Student: The target is a tyrosine-protein phosphatase from Kitasatospora: MTDPTGRTAPVWPADTSGDAHRAWRVLPGIFAAGVRADAWDLPDRPTEVVCLSRTVPKVYDRSTRKIVRVHHRPFTYWESADPAGLLGELVEEIRDLAPGRQLVLHCTLGLDRTGAVALALLVRQGLTADQAVAAYRTRRVRLPALDALDVFLSYASRQALEASAGDVRQGAASCG

The starting minibinder is: GSVRVEIEYDPETRKADVTVYDEDGNVLARLKGVTLDNVVDEILEYLDDDEEEELIDYLFELVSR

Backbone model:
Amino acid sequence: MTDPTGRTAPVWPADTSGDAHRAWRVLPGIFAAGVRADAWDLPDRPTEVVCLSRTVPKVYDRSTRKIVRVHHRPFTYWESADPAGLLGELVEEIRDLAPGRQLVLHCTLGLDRTGAVALALLVRQGLTADQAVAAYRTRRVRLPALDALDVFLSYASRQALEASAGDVRQGAASCG
Amino acid sequence: GSVRVEIEYDPETRKADVTVYDEDGNVLARLKGVTLDNVVDEILEYLDDDEEEELIDYLFELVSR
Repeated sequence: MTDPTGRTAPVWPADTSGDAHRAWRVLPGIFAAGVRADAWDLPDRPTEVVCLSRTVPKVYDRSTRKIVRVHHRPFTYWESADPAGLLGELVEEIRDLAPGRQLVLHCTLGLDRTGAVALALLVRQGLTADQAVAAYRTRRVRLPALDALDVFLSYASRQALEASAGDVRQGAASCG
Repeated sequence: GSVRVEIEYDPETRKADVTVYDEDGNVLARLKGVTLDNVVDEILEYLDDDEEEELIDYLFELVSR
């Protein structure tokens, strides 16, 4: 499709096939995908994963290539007393892991648990919840299931409140 | 392998009811109202590697409907 309006934003490959297996870039160096590493279609370089599943899948042993580390961080939000807090902890850990790495976040299908984390990472970067959802939809037709999406929205509300109370300056600039 | 997995999937809610049977038809596990994304996790102990692969492929087909 040519752009008769004269401008198209660069886009990642959209999920035009409905194939949730393919990896898509959430942020520089951070990708979201389903569990099948052979289908990620990422550059051939050392890759670390954040496995959001309750158990580490057996399929890594058969189809995984160039995965040099598995960070098992189950995101079982339906069992948590504070699902938004759990999501926030996970977001901070992923941000700490990501520099200098090719990092893939995944659950089984790459939709619900992975989608909620991807959305939360976008909000953590400074997008509003609405902006994060809009950016997500340029890459995925289907939003996370309602229960996972609700966890994301709760997280985003807390982030908005913290942003209002704090400012962009970090550190201990004021002790008092 | 030796198990049969039956899935009753509701695409509007993305929830499923799942029953795992052994070769003799005995129920090894039942899941009610689980998110499709969680199914492999919950029954992984009953699956050999080929069954895991087949189930993953089937779940992706279901979610694409």

Tutor: Every structure and binding outcome here comes from computation, not measurement.

Student: If the binder's only mutations are D to G at position 41 and E to L at position 52, does binding remain the same?

Tutor: No, it is predicted to fall sharply, so the starting design remains the current lead. Binder D41, in helix 1, forms a salt bridge with target R113, while binder E52, in helix 2, hydrogen-bonds to the backbone of target K58. Neither replacement has an acidic group, which may matter, but this candidate cannot be placed reliably on the target.

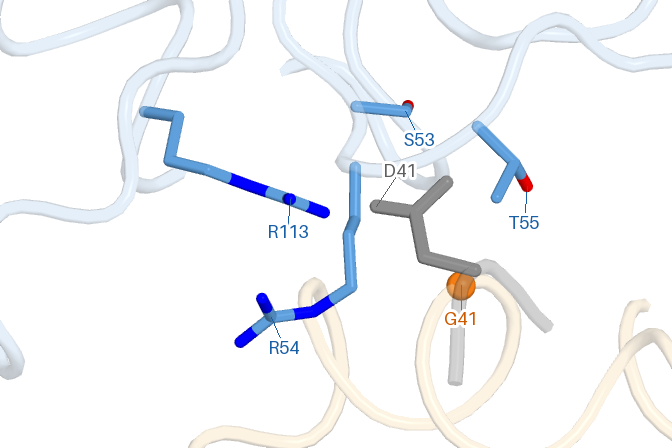
D to G at position 41, with the old side chain gray, the new residue orange, and target S53, R54, T55 and R113 blue. Here and below, any dashes link polar atoms that lie close in one sampled model; the description keeps to bonds found in a majority of the models.

Student: In which direction do Y to F at position 9 and L to V at position 59 push binding?

Tutor: Upward, by prediction, and this candidate becomes the current lead. Position 9, in strand 1, has no lasting target contact either way. Position 59, in helix 2, grazes target L109 and now T108 too. Binder E53 gains packing against target R62, and binder F60 against target T108, but neither mutation can be credited alone.

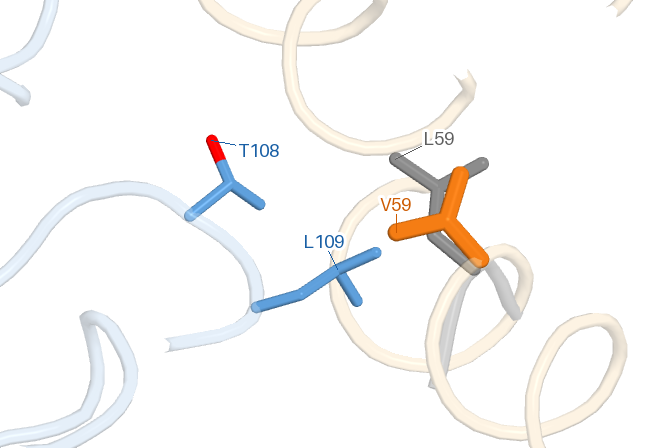
L to V at position 59, with target T108 and L109.

Student: Should E to K at position 42 be avoided?

Tutor: On the current lead, yes: predicted binding drops. This helix 1 glutamate forms a salt bridge with target R54, whereas lysine lies against target W78. Losing the charge pair is the likely cost.

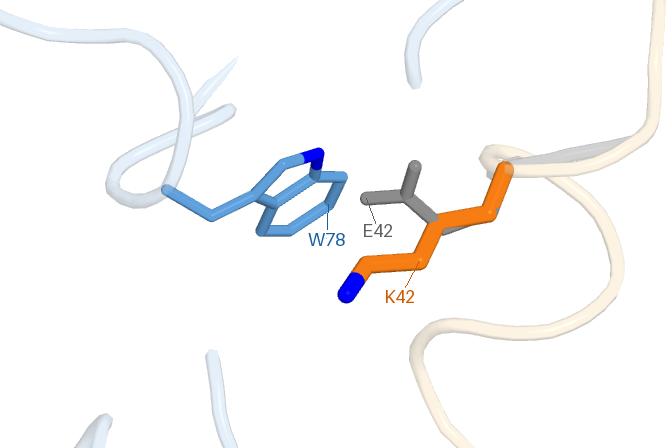
E to K at position 42 near target W78, with the old binder overlaid on the new pose.

Student: What's the verdict on V to A at position 40?

Tutor: Unfavourable, with much weaker predicted binding, so valine stays. It reaches from helix 1 to target T108, while alanine makes no sustained contact. The shorter side chain probably leaves a gap.

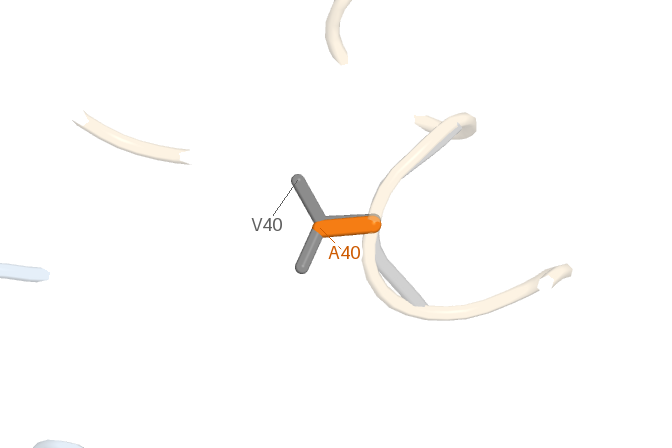
V to A at position 40, with the old binder overlaid on the new pose and no target residue near enough to draw.

Student: If D to G at position 41 and V to A at position 59 are the only differences from the current lead, is binding unchanged?

Tutor: No, a large decrease is predicted, and both are dropped. Glycine gives up the salt bridge to target R113 and the hydrogen bonds to target R54 and T55, and it may also loosen the helix. Alanine settles against target L109. The glycine looks the likelier cause, though it isn't isolated.

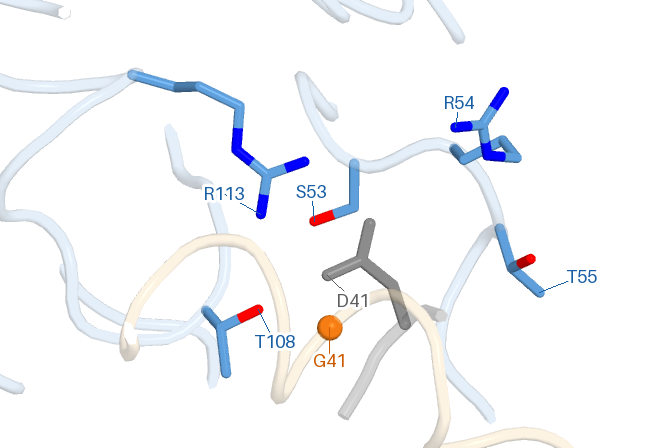
D to G at position 41, with target S53, R54, T55, T108 and R113.

Student: Which way does D to N at position 37 move binding?

Tutor: Steeply downward in the prediction, so aspartate stays. From helix 1, it hydrogen-bonds to the backbone of target T108 and L109 and pairs with target R113. Asparagine is similar in size but neutral, which suggests this site needs the negative charge. The candidate's placement is too uncertain to describe new contacts.

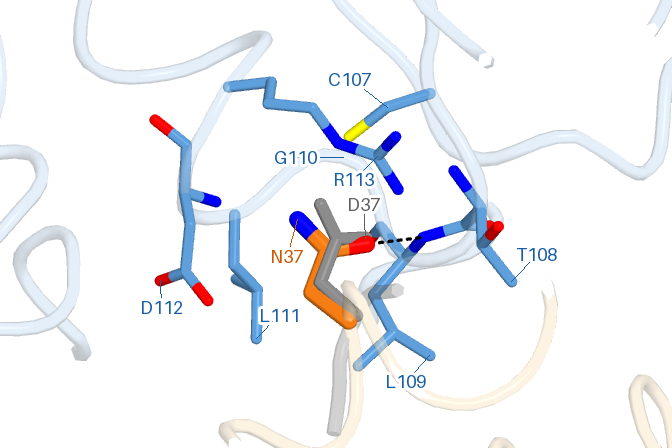
D to N at position 37, with target residues C107 through R113.

Student: Should K to R at position 15 with V to T at position 59 be avoided?

Tutor: Yes, modelled binding drops. Arginine, in strand 2, keeps lysine's salt bridge to target D147, and threonine rests on target L109, so the local contacts don't explain it. Binder R14 does lose its hold on target D112, L143 and A145, which may contribute.

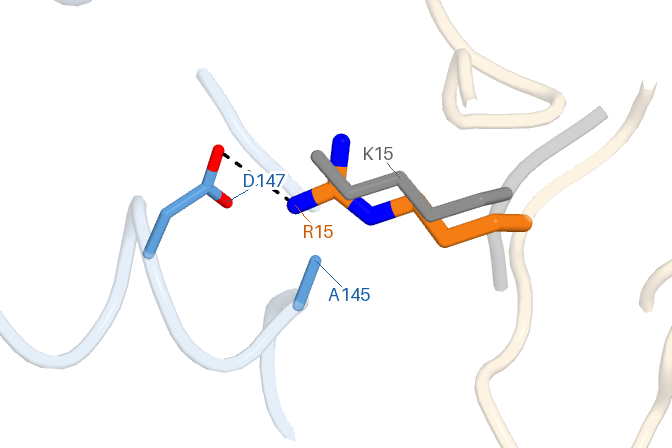
K to R at position 15, with target A145 and D147.

Student: What's the verdict on E to R at position 42 plus F to D at position 60?

Tutor: Unfavourable: expected binding weakens, and neither is kept. Arginine trades the salt bridge with target R54 for contact with target W78. In helix 2, phenylalanine covers target A20, H21, T108 and L109, whereas aspartate engages only H21, albeit with a hydrogen bond. Either loss could matter.

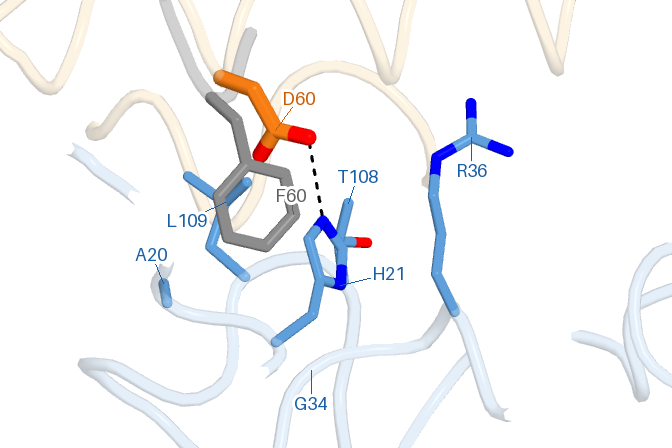
F to D at position 60, with target A20, H21, T108 and L109.

Student: With only R to H at position 14 and I to V at position 56, does binding stay the same?

Tutor: No, computed binding falls a long way, so the current lead stands. The strand 2 arginine pairs with target D112 and contacts target L143 and A145, while histidine holds none of them. In helix 2, valine keeps isoleucine's packing on target V35 and R36 but loses target V59. Shorter reach may hurt at either position.

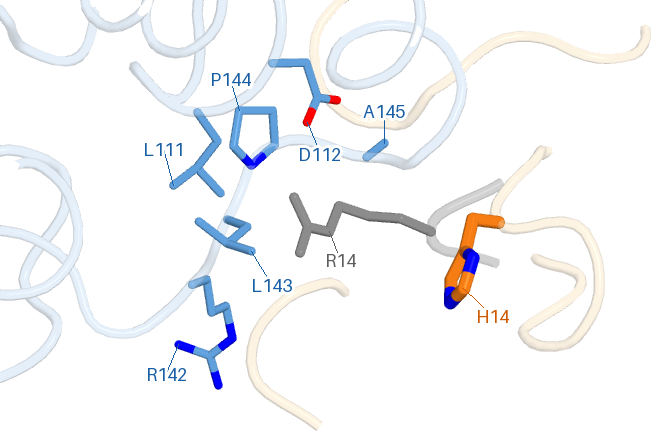
R to H at position 14, with target D112, R142, L143 and A145.

Student: In which direction does F to K at position 60 push binding?

Tutor: Downward, as modelled, and lysine is set aside. It gains a salt bridge with target D19 and still touches target H21, but loses target A20, T108 and L109. Binder R14 also parts from target D112. The new charge pair apparently cannot replace an aromatic ring's broad packing.

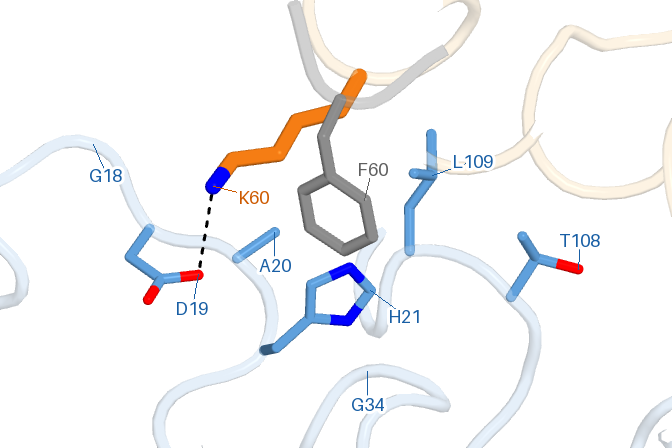
F to K at position 60, with target D19, A20, H21, T108 and L109.

Student: Is E to Q at position 53 one to avoid?

Tutor: Yes, predicted binding declines. This helix 2 glutamate forms salt bridges with target R36 and R62, whereas glutamine retains only the packing on target V59. Those arginines seem to favor a negative partner over a neutral one of similar shape.

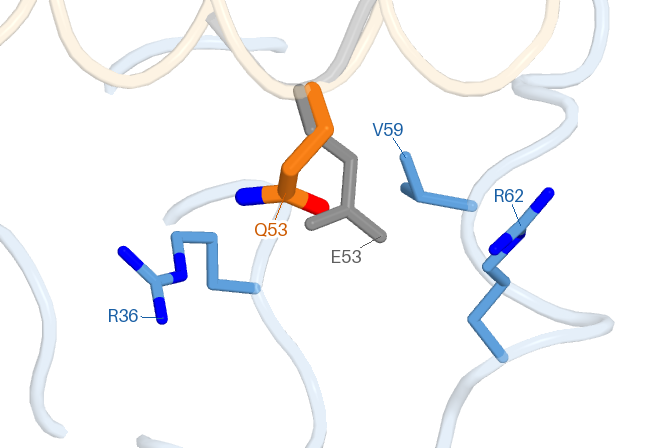
E to Q at position 53, with target R36, V59 and R62.

Student: What's the verdict on L to V at position 47 with E to R at position 52?

Tutor: Unfavourable, with far weaker predicted binding, so both are discarded. Position 47, in a loop, loses its backbone hydrogen bond to target K58. Binder E52 bonds to the backbone of target K58 and V59, but arginine only brushes target T55 and K58, and the binder shifts. Repulsion from that lysine is plausible, though the mutations' effects can't be separated.

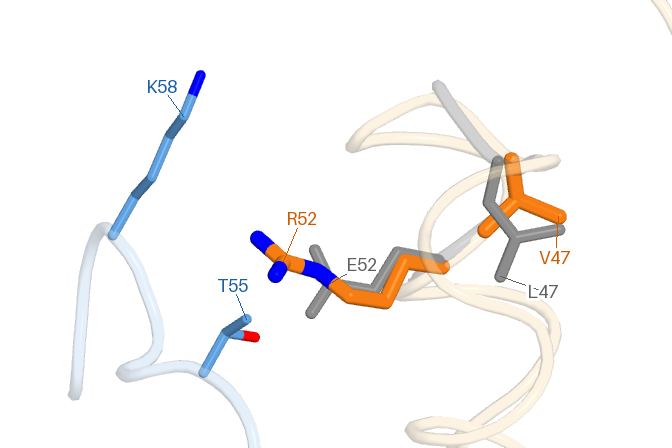
E to R at position 52 and L to V at position 47 near target T55 and K58, with the old binder overlaid on the new pose.

Student: If E to S at position 52 is the sole difference, does binding hold steady?

Tutor: No, it is expected to decrease greatly, and glutamate stays. Serine loses the hydrogen bonds and packing with target K58 and V59, probably because it is too short and uncharged. Removing this glutamate is costly even without adding a positive charge.

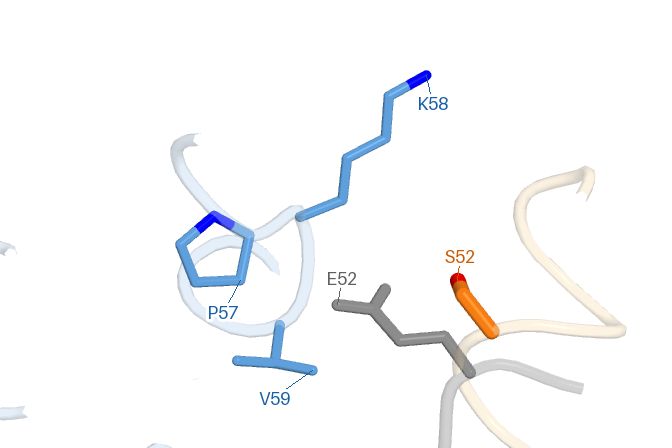
E to S at position 52, with target P57, K58 and V59.

Student: Where do L to V at position 47 and I to Y at position 56 take binding?

Tutor: Far downward, by prediction, so neither carries forward. The binder loop again loses its bond to target K58. Tyrosine keeps target V35 and V59 but exchanges target R36 for T108, which binder F60 stops touching. The ring may crowd its neighbour, or the loop mutation may be responsible.

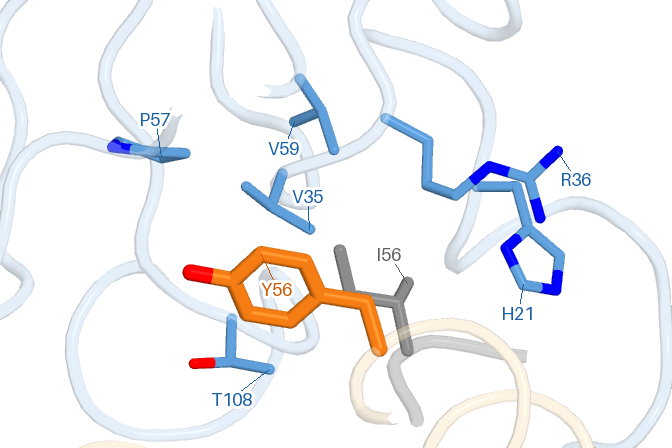
I to Y at position 56, with target V35, R36, V59 and T108.

Student: Should K to Y at position 15 be avoided?

Tutor: No, it boosts predicted binding, and this candidate becomes the current lead. The salt bridge to target D147 gives way to hydrogen bonds with the backbone of target L146 and D147, which may suit this spot better than charge pairing. Other contacts rearrange too: binder T35 meets target A145, and binder E42 loses its salt bridge to target R54.

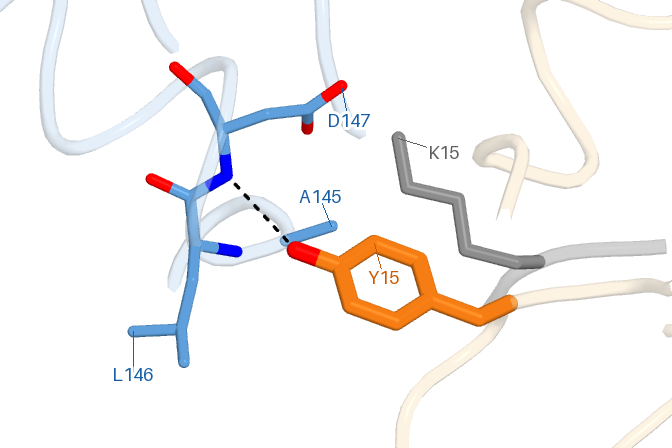
K to Y at position 15, with target A145, L146 and D147.

Student: What's the verdict on E to K at position 42 together with F to Y at position 60?

Tutor: Favourable: modelled binding improves, and both join the current lead. Tyrosine preserves most of the ring's packing and adds hydrogen bonds to the backbone of target V35, R36 and T108. Position 42 rests on target W78 before and after, so lysine now has no salt bridge to break, which may explain why it is tolerated here. Tyrosine is the plausible source of the gain, but it isn't tested alone.

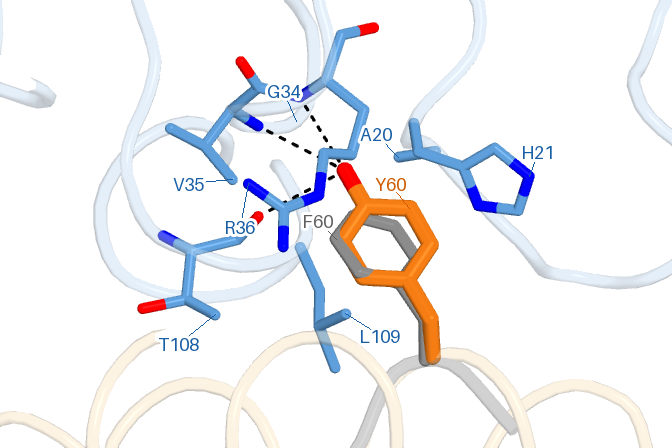
F to Y at position 60, with target H21, V35, R36, T108 and L109.

Student: Which design is best overall?

Tutor: That candidate, whose interface is confidently modelled and whose predicted binding is far better than the starting design's. It carries F9, Y15, K42, V59 and Y60: GSVRVEIEFDPETRYADVTVYDEDGNVLARLKGVTLDNVVDKILEYLDDDEEEELIDYVYELVSR

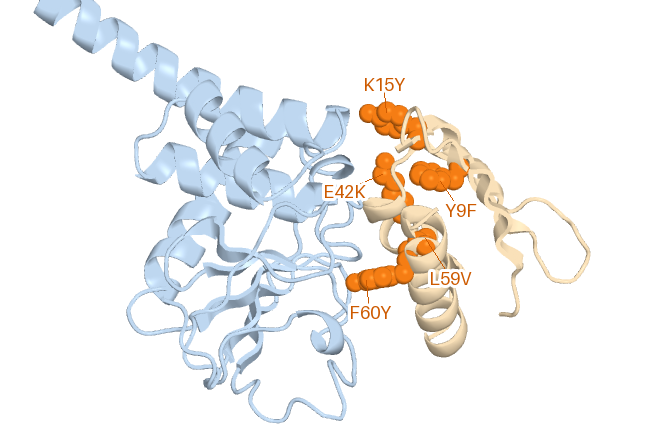
The final complex, with the target pale blue, the binder pale orange and side chains that differ from the start as orange spheres.

Student: What does this target want from a binder?

Tutor: The predictions favor well-placed acidic side chains. Binder D37 nestles against the target backbone between T108 and R113, D41 pairs with target R113, E52 reaches the target stretch from T55 to V59, and E53 pairs with target R36. Even a matching amide falls short at positions 37 and 53.

For packing, they favor valine over alanine at binder position 40, and an aromatic ring at 60. Tyrosines at 15 and 60 offer hydrogen bonds to the target backbone. Support for binder R14, D41, L47, I56 and V59, and for tyrosine over phenylalanine at 60, is less certain because it comes from paired mutations.

They argue against neutralizing or shortening those key acids, putting a charged residue at position 60, or reversing the charge at position 42 while it still pairs with target R54.